Interviewer: A helical phenylalanine offers its ring to the binder at this site on the DUF397 domain-containing protein from Actinomycetes.

The target sequence is: MLDATDATNGKPTPSPWRRAMACTSASCVEVKFVGEGVQVRDSKDIPGPILSFTKDEWNTFVAGVKNSEFEA

The starting minibinder, 85 residues long, is: SAAKRRRMRKKLRVAARFLARTTKDPRVKRLLEDNEDSVIDAVLEDPDKRRRVEEVVENWSAGNPPESLLTLMLILLKAVKEILQ

Predicted complex (target, then binder):
Amino acid sequence: MLDATDATNGKPTPSPWRRAMACTSASCVEVKFVGEGVQVRDSKDIPGPILSFTKDEWNTFVAGVKNSEFEA
Amino acid sequence: SAAKRRRMRKKLRVAARFLARTTKDPRVKRLLEDNEDSVIDAVLEDPDKRRRVEEVVENWSAGNPPESLLTLMLILLKAVKEILQ
Repeated sequence: MLDATDATNGKPTPSPWRRAMACTSASCVEVKFVGEGVQVRDSKDIPGPILSFTKDEWNTFVAGVKNSEFEA
Repeated sequence: SAAKRRRMRKKLRVAARFLARTTKDPRVKRLLEDNEDSVIDAVLEDPDKRRRVEEVVENWSAGNPPESLLTLMLILLKAVKEILQ
């Protein structure tokens, strides 16, 4: 948003939201790194709800889901 | 089927608990902590949300589990915001 490196030559500035993997009909998650944290949205629901994680929350989330030892 | 519904509810409970722990909105947190099953019911009663949850859960092991869980959290968050509005 405050990026001074716009070199698109008049074309729209690329979105700072990035997809984690290819979209399916049910899942099209995009992430944006904001400072040390992470924001997450549903690309199929814009404007819509946004999840916000601190860096520590994000790392804990990813590690916990990956291990699945608690509930999966 | 009953088995499928149980699997969907199990995954939605995990997602709801992550959402409640990480949300910065105290209204969202309180609603999920006090009304977890009702929010899950609201998701599964909405045909569009239910279809999305079903597909995510059916493809869980073939997909990316962190992304799948984030998708469920976003679906739950939308349902919570609809209830709060």

How do they meet?

Designer: Mostly through the binder's fourth helix. L69, L70 and M73 lie against that phenylalanine, target F61, as does F18 from the first helix. All structures here are computed, and so is every verdict on whether a change strengthens, weakens or maintains binding; nothing is measured.

Interviewer: What happens when the binder takes F18A, W60F, N64E and L77K?

Designer: Predicted affinity is lower than for the start. A18 leaves target F61 for target F70, and position 64 loses target M21. F60 reaches target T24, and K77 adds a hydrogen bond to the backbone of target I50, but these gains apparently do not cover the losses.

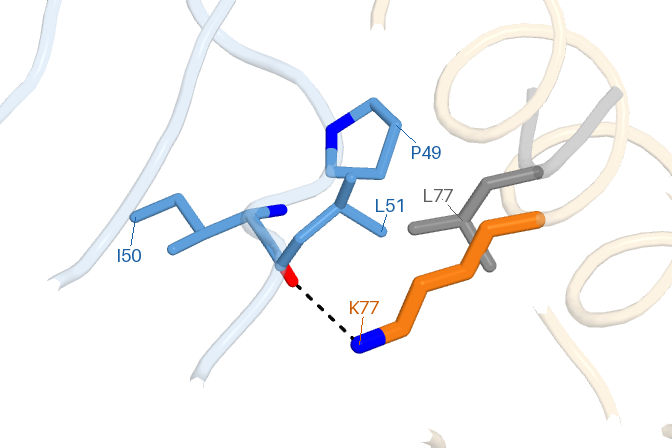
L77K is shown with the old side chain gray, the new one orange, and target P49, I50 and L51 blue. Dashes in these pictures mark polar contacts in a single prediction; the text follows the consensus of the predictions, so the two can differ.

Interviewer: What about K24N, L70V and L74M?

Designer: This mutant is expected to hurt badly. It has no reliable bound model, so only the old contacts offer clues. K24 pairs with target E57, L70 sits among target V40, F53, W58 and F61, and L74 lies along target R41, D42 and L51. Losing the charge or refitting either leucine's site could be responsible.

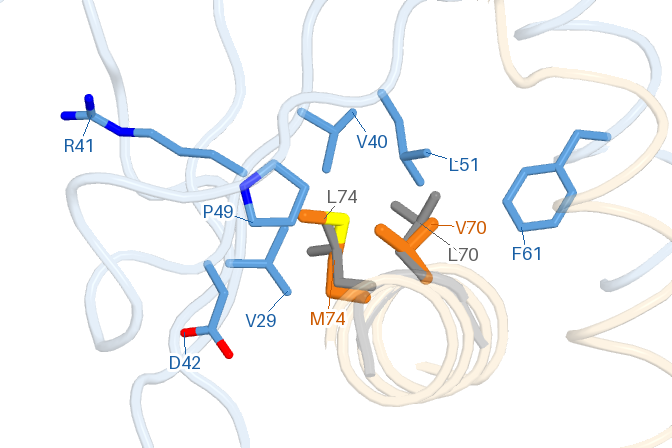
L70V and L74M are shown with target V40, R41, D42, L51 and F61.

Interviewer: And R21Q, N64K, L70F and L74R?

Designer: They are predicted to impair binding severely. Again the binder cannot be placed with confidence. Phenylalanine may crowd the hydrophobic pocket around L70, and arginine at 74 would bring positive charge near target R41, but both ideas are inferences.

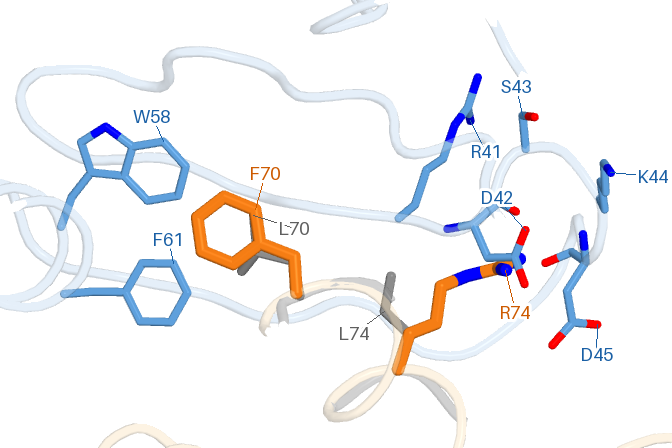
L70F and L74R are overlaid on the earlier design's pose, near target R41, D42, W58 and F61.

Interviewer: How do P65K, P66L and T71I fare?

Designer: They are predicted to improve binding, and this mutant becomes the running best. K65 hydrogen-bonds to the backbone of target S68, and L66 reaches target F61 and V62. I71 trades a hydrogen bond with target S27 for packing against target S27 and V29. More buried nonpolar surface plausibly helps, though no single change can take the credit.

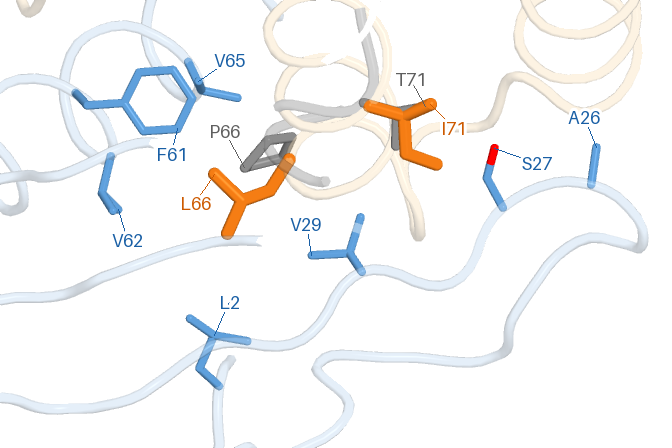
P66L and T71I appear beside target S27, V29, F61, V62 and V65.

Interviewer: On that background, what do K10R, F18Q and L69I do?

Designer: Predicted affinity is higher, so all three join the running best. Q18 keeps target F61 and picks up target F70, while I69 moves from target V65 to those same rings. Binder V14 also meets target F70, whereas R10 only grazes the target. Recruiting that additional ring may be the benefit.

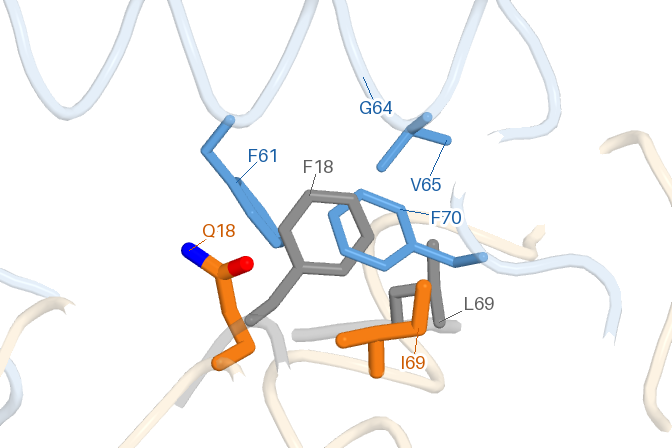
F18Q and L69I are drawn with target F61, G64, V65 and F70.

Interviewer: Suppose it takes Q18M, K65D, E67F and L70I.

Designer: That set is predicted to be very harmful. D65 loses the lysine's salt bridge to target E71 and its hydrogen bond to the backbone of target V65. M18 lets go of target F70, and I70 of target F53. The new contacts of F67 with target M21 and V29 seem not to compensate.

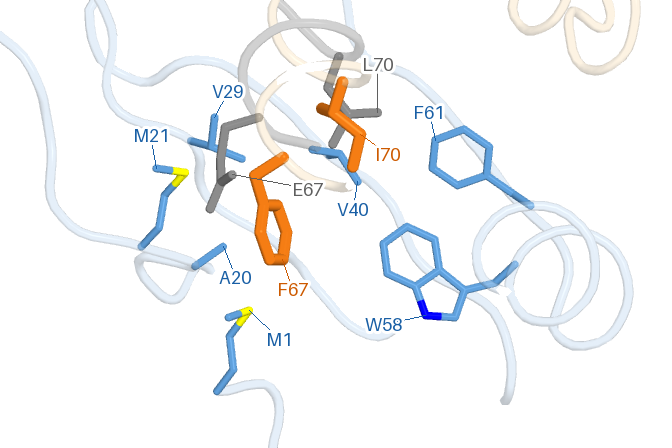
L70I and E67F are shown with target M21, V29, V40, W58 and F61.

Interviewer: What of L70I with M73L and K78A?

Designer: Predicted affinity is far lower. I70 again loses target F53, suggesting that a side chain branched next to the backbone fits this pocket less well than leucine. L73 keeps the methionine's partners, but A78 gives up the salt bridge to target D45, so the blame may be shared.

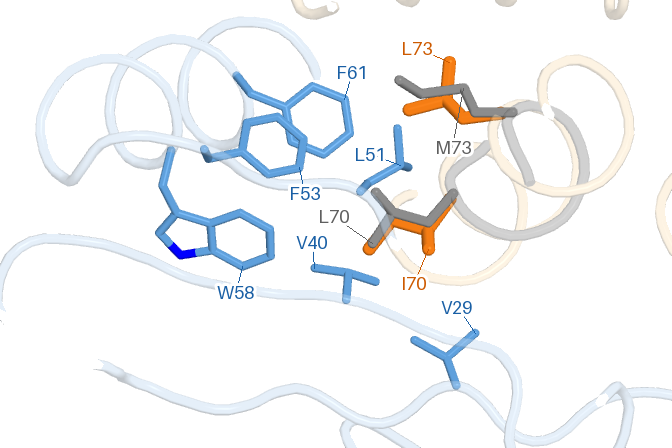
L70I and M73L appear among target V40, L51, F53, W58 and F61.

Interviewer: And L19M, V56G and L74N?

Designer: They are expected to hurt. N74 hydrogen-bonds to the backbone of target P49 but no longer covers target R41, D42 and I50, probably a poor trade. M19 settles against target L51, while glycine at 56 may loosen the binder's third helix.

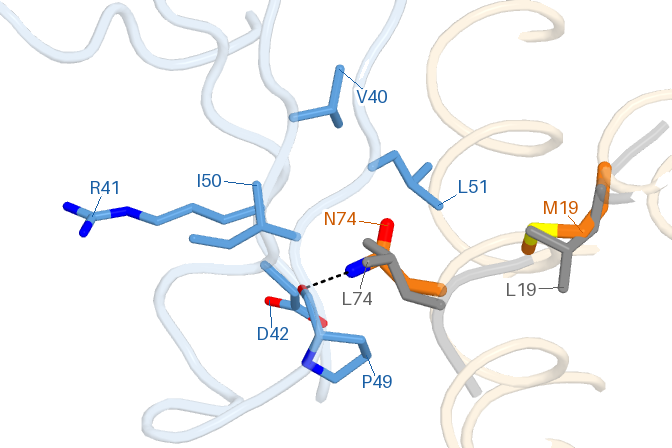
L74N and L19M are drawn with target R41, D42, P49, I50 and L51.

Interviewer: How about K65E, L66M and L74I?

Designer: These are predicted to be harmless but bring no gain, so the running best stays. I74 covers much the same surface as leucine, and M66 adds target W58. E65 replaces a salt bridge with a like charge near target E71, which either matters little or is offset by the packing.

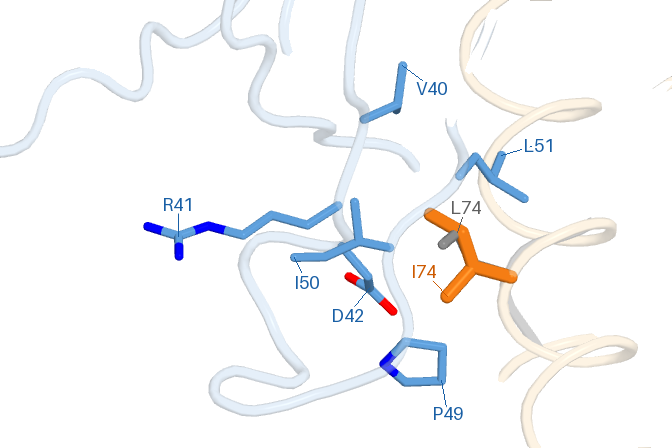
L74I is shown against target V40, R41, D42, P49 and L51.

Interviewer: What comes of V14N, L70A and I71R?

Designer: The mutant is predicted to impair binding. Alanine hardly reaches the pocket that L70 fills, and N14 nearly loses target F70. R71 hydrogen-bonds to target S27 but leaves target D42. Lost hydrophobic contact is a likely cause, though the contacts do not explain why this mutant suffers less than those with L70I.

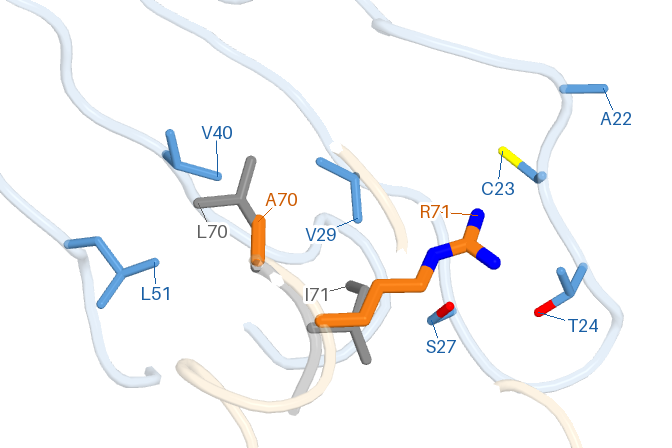
I71R and L70A appear with target S27, V29, V40 and L51.

Interviewer: Take E55Y, V56S, L70I and L74W.

Designer: Together they are expected to hurt greatly. I70 once more lacks target F53. The bulky W74 shifts from target I50 and L51 toward target D45 and P49, and binder K65 loses target V65, hinting that the helix sits differently. Y55 and S56 make little or no contact.

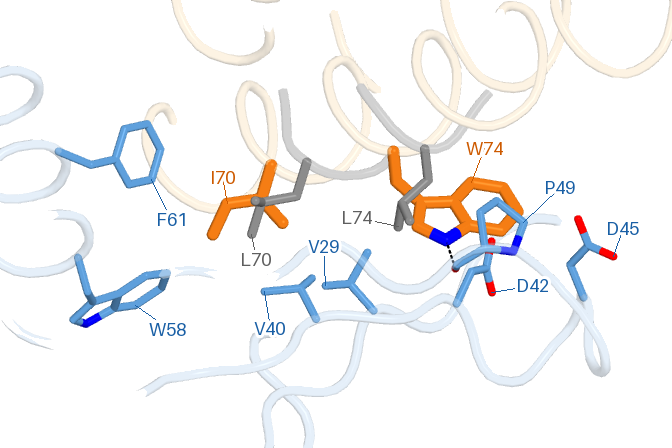
L74W and L70I are shown with target V40, D42, D45, P49, W58 and F61.

Interviewer: What about E55S, E67L, I71V and L77V?

Designer: Predicted affinity is lower. The shorter V71 only brushes target S27 and V29, and S55 loses target A26. V77 keeps target P49, and L67 moves to target A20 and M21. Thinner coverage of the loop around target S27 may be the cost.

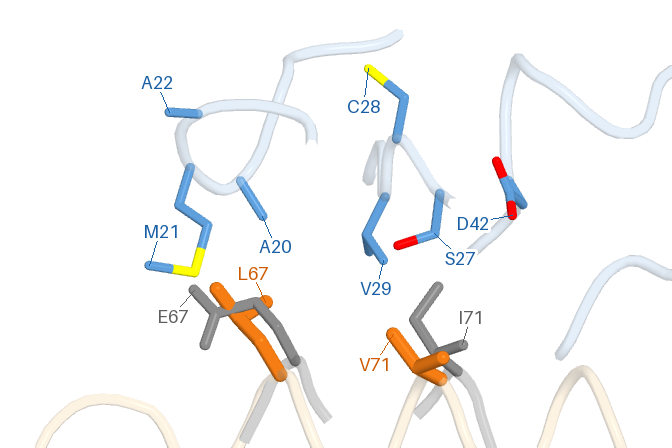
E67L and I71V are drawn beside target A20, M21, S27, V29 and D42.

Interviewer: And M8I, K65S and L74I?

Designer: Predicted affinity is about unchanged, and the changes are not kept. I8 is away from the interface, and I74 again stands in for leucine. S65 loses the lysine's polar bonds, further suggesting that they are dispensable, at least alongside I74.

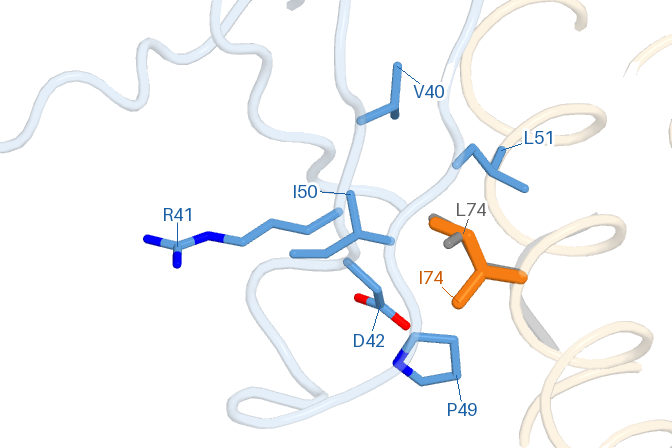
L74I appears with target V40, R41, D42, P49, I50 and L51.

Interviewer: How do R10L, L19F, E55H and N64G turn out?

Designer: They are predicted to be very harmful. F19 gains firmer contact with target L51, and H55 hydrogen-bonds to target T24. Elsewhere, though, binder V14 loses target F70, and K24 loses its bonds to target S52 and E57. Perhaps the larger ring at 19 displaces the first helix and the loop after it.

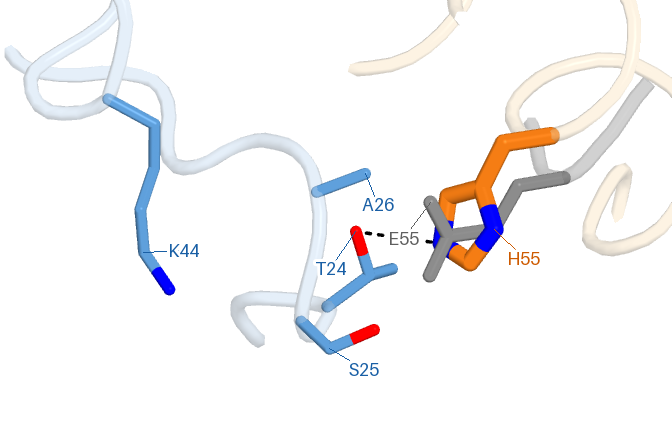
E55H is shown near target T24, S25, A26 and K44.

Interviewer: What do R52M, N59S and L66E do?

Designer: They are predicted to impair binding sharply. M52 cannot keep the arginine's salt bridge with target D42, and S59 loses target A26. E66 still lies against target F61 and V65, but places a charge on nonpolar surface, where shedding its water is probably costly.

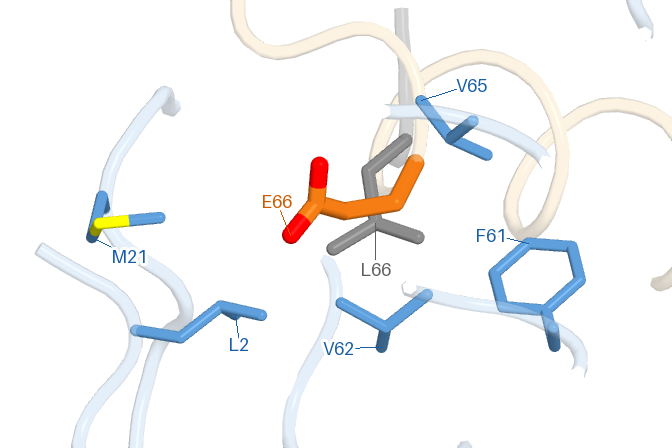
L66E is drawn with target F61, V62 and V65.

Interviewer: Consider R52Q, E55D, L74Q and L77R.

Designer: Predicted affinity is much lower. No dependable bound arrangement emerges, so the new contacts are unknown. The mutant removes the charge that pairs with target D42 and puts polar side chains where leucines cover target P49, I50 and L51, which may undo that side of the interface.

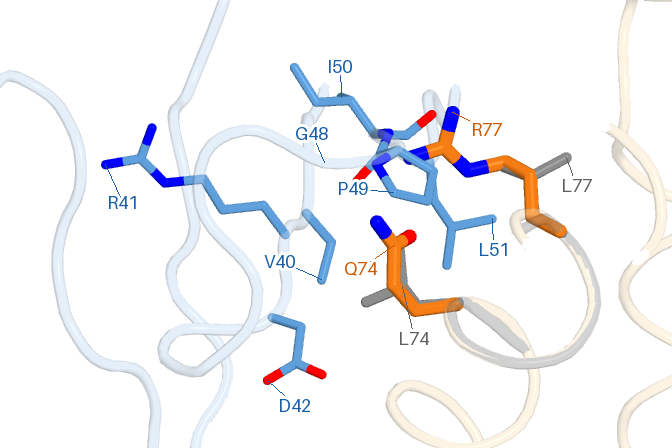
L74Q and L77R are superimposed on the earlier design's pose, beside target D42, P49, I50 and L51.

Interviewer: And Q18I, R52Y and I71N?

Designer: This combination is expected to hurt. I18 keeps the same partners, but Y52 offers target D42 a hydrogen bond in place of a salt bridge. N71 bonds to target S27 while abandoning target V29 and D42. As with threonine and arginine at 71, a polar bond seems a poor substitute for isoleucine's packing.

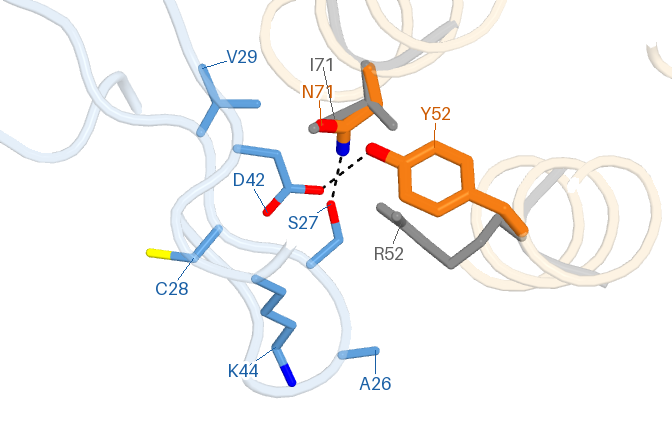
I71N and R52Y appear with target S27, V29, D42 and K44.

Interviewer: What about Q18Y, P47E, S61E and L66M?

Designer: They are predicted to be helpful, and all four enter the running best. Y18 keeps target F61 and F70 and adds packing and backbone hydrogen bonds at target G64 and V65. Nearby, binder R17 meets target F70, and R21 pairs with target E69. M66 adds target V62, while neither new glutamate makes steady contact. Tyrosine's ring and hydroxyl plausibly suit this mix of nonpolar surface and exposed backbone, though that change is never isolated.

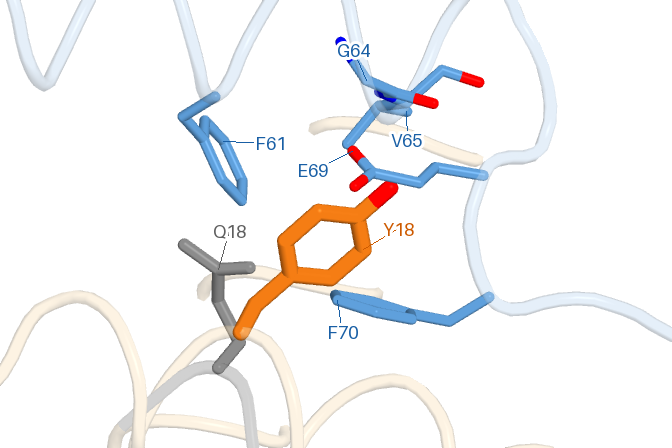
Q18Y is shown among target F61, G64, V65, E69 and F70.

Interviewer: How do K65P, I71V and M73R fare?

Designer: They are expected to hurt severely. R73 loses target F61 and brings a charge beside target L51. V71 retreats from its partners, and P65 cannot make the lysine's polar bonds. Since other mutants tolerate losing those bonds, I suspect the buried charge and reduced packing more.

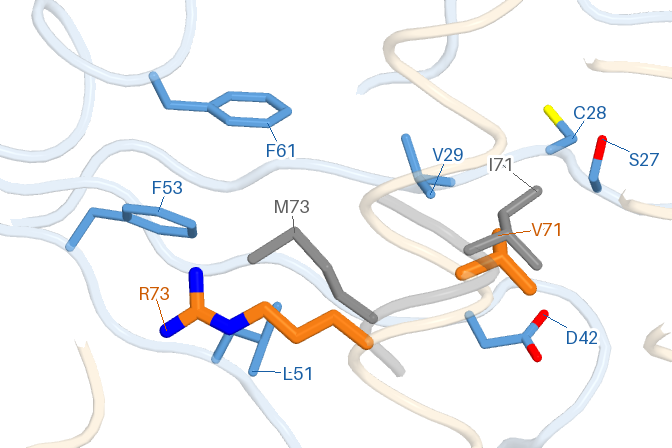
I71V and M73R are drawn with target S27, V29, D42, L51 and F61.

Interviewer: Which design is best overall?

Designer: The one carrying K10R, F18Y, P47E, S61E, P65K, P66M, L69I and T71I relative to the start. Its predicted affinity is far higher, and its interface is modelled with confidence.

Its sequence is: SAAKRRRMRRKLRVAARYLARTTKDPRVKRLLEDNEDSVIDAVLEDEDKRRRVEEVVENWEAGNKMESILILMLILLKAVKEILQ

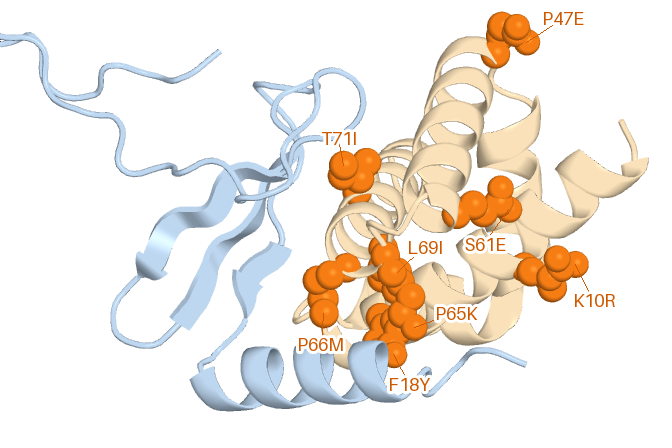
The whole final complex shows the target pale blue, the binder pale orange, and side chains that differ from the start as orange spheres.

Interviewer: What does this target want from a binder?

Designer: The changes come in groups, so single-position preferences are inferences. The predictions favor a nonpolar face on the fourth helix, centered on leucine at 70 in the pocket of target V40, F53, W58 and F61. Around it they favor leucine or methionine at 66, isoleucine at 69 and 71, methionine at 73, and leucine or isoleucine at 74. On the first helix, they favor tyrosine at 18 spanning target F61 and F70, supported by V14.

At the rim, they favor keeping binder K24, R52 and K78 opposite target E57, D42 and D45, respectively, while position 65 is more forgiving. They argue against shrinking, enlarging or rebranching L70, putting charge at 66 or 73, using smaller or polar residues at 71, and placing polar or very bulky ones at 74.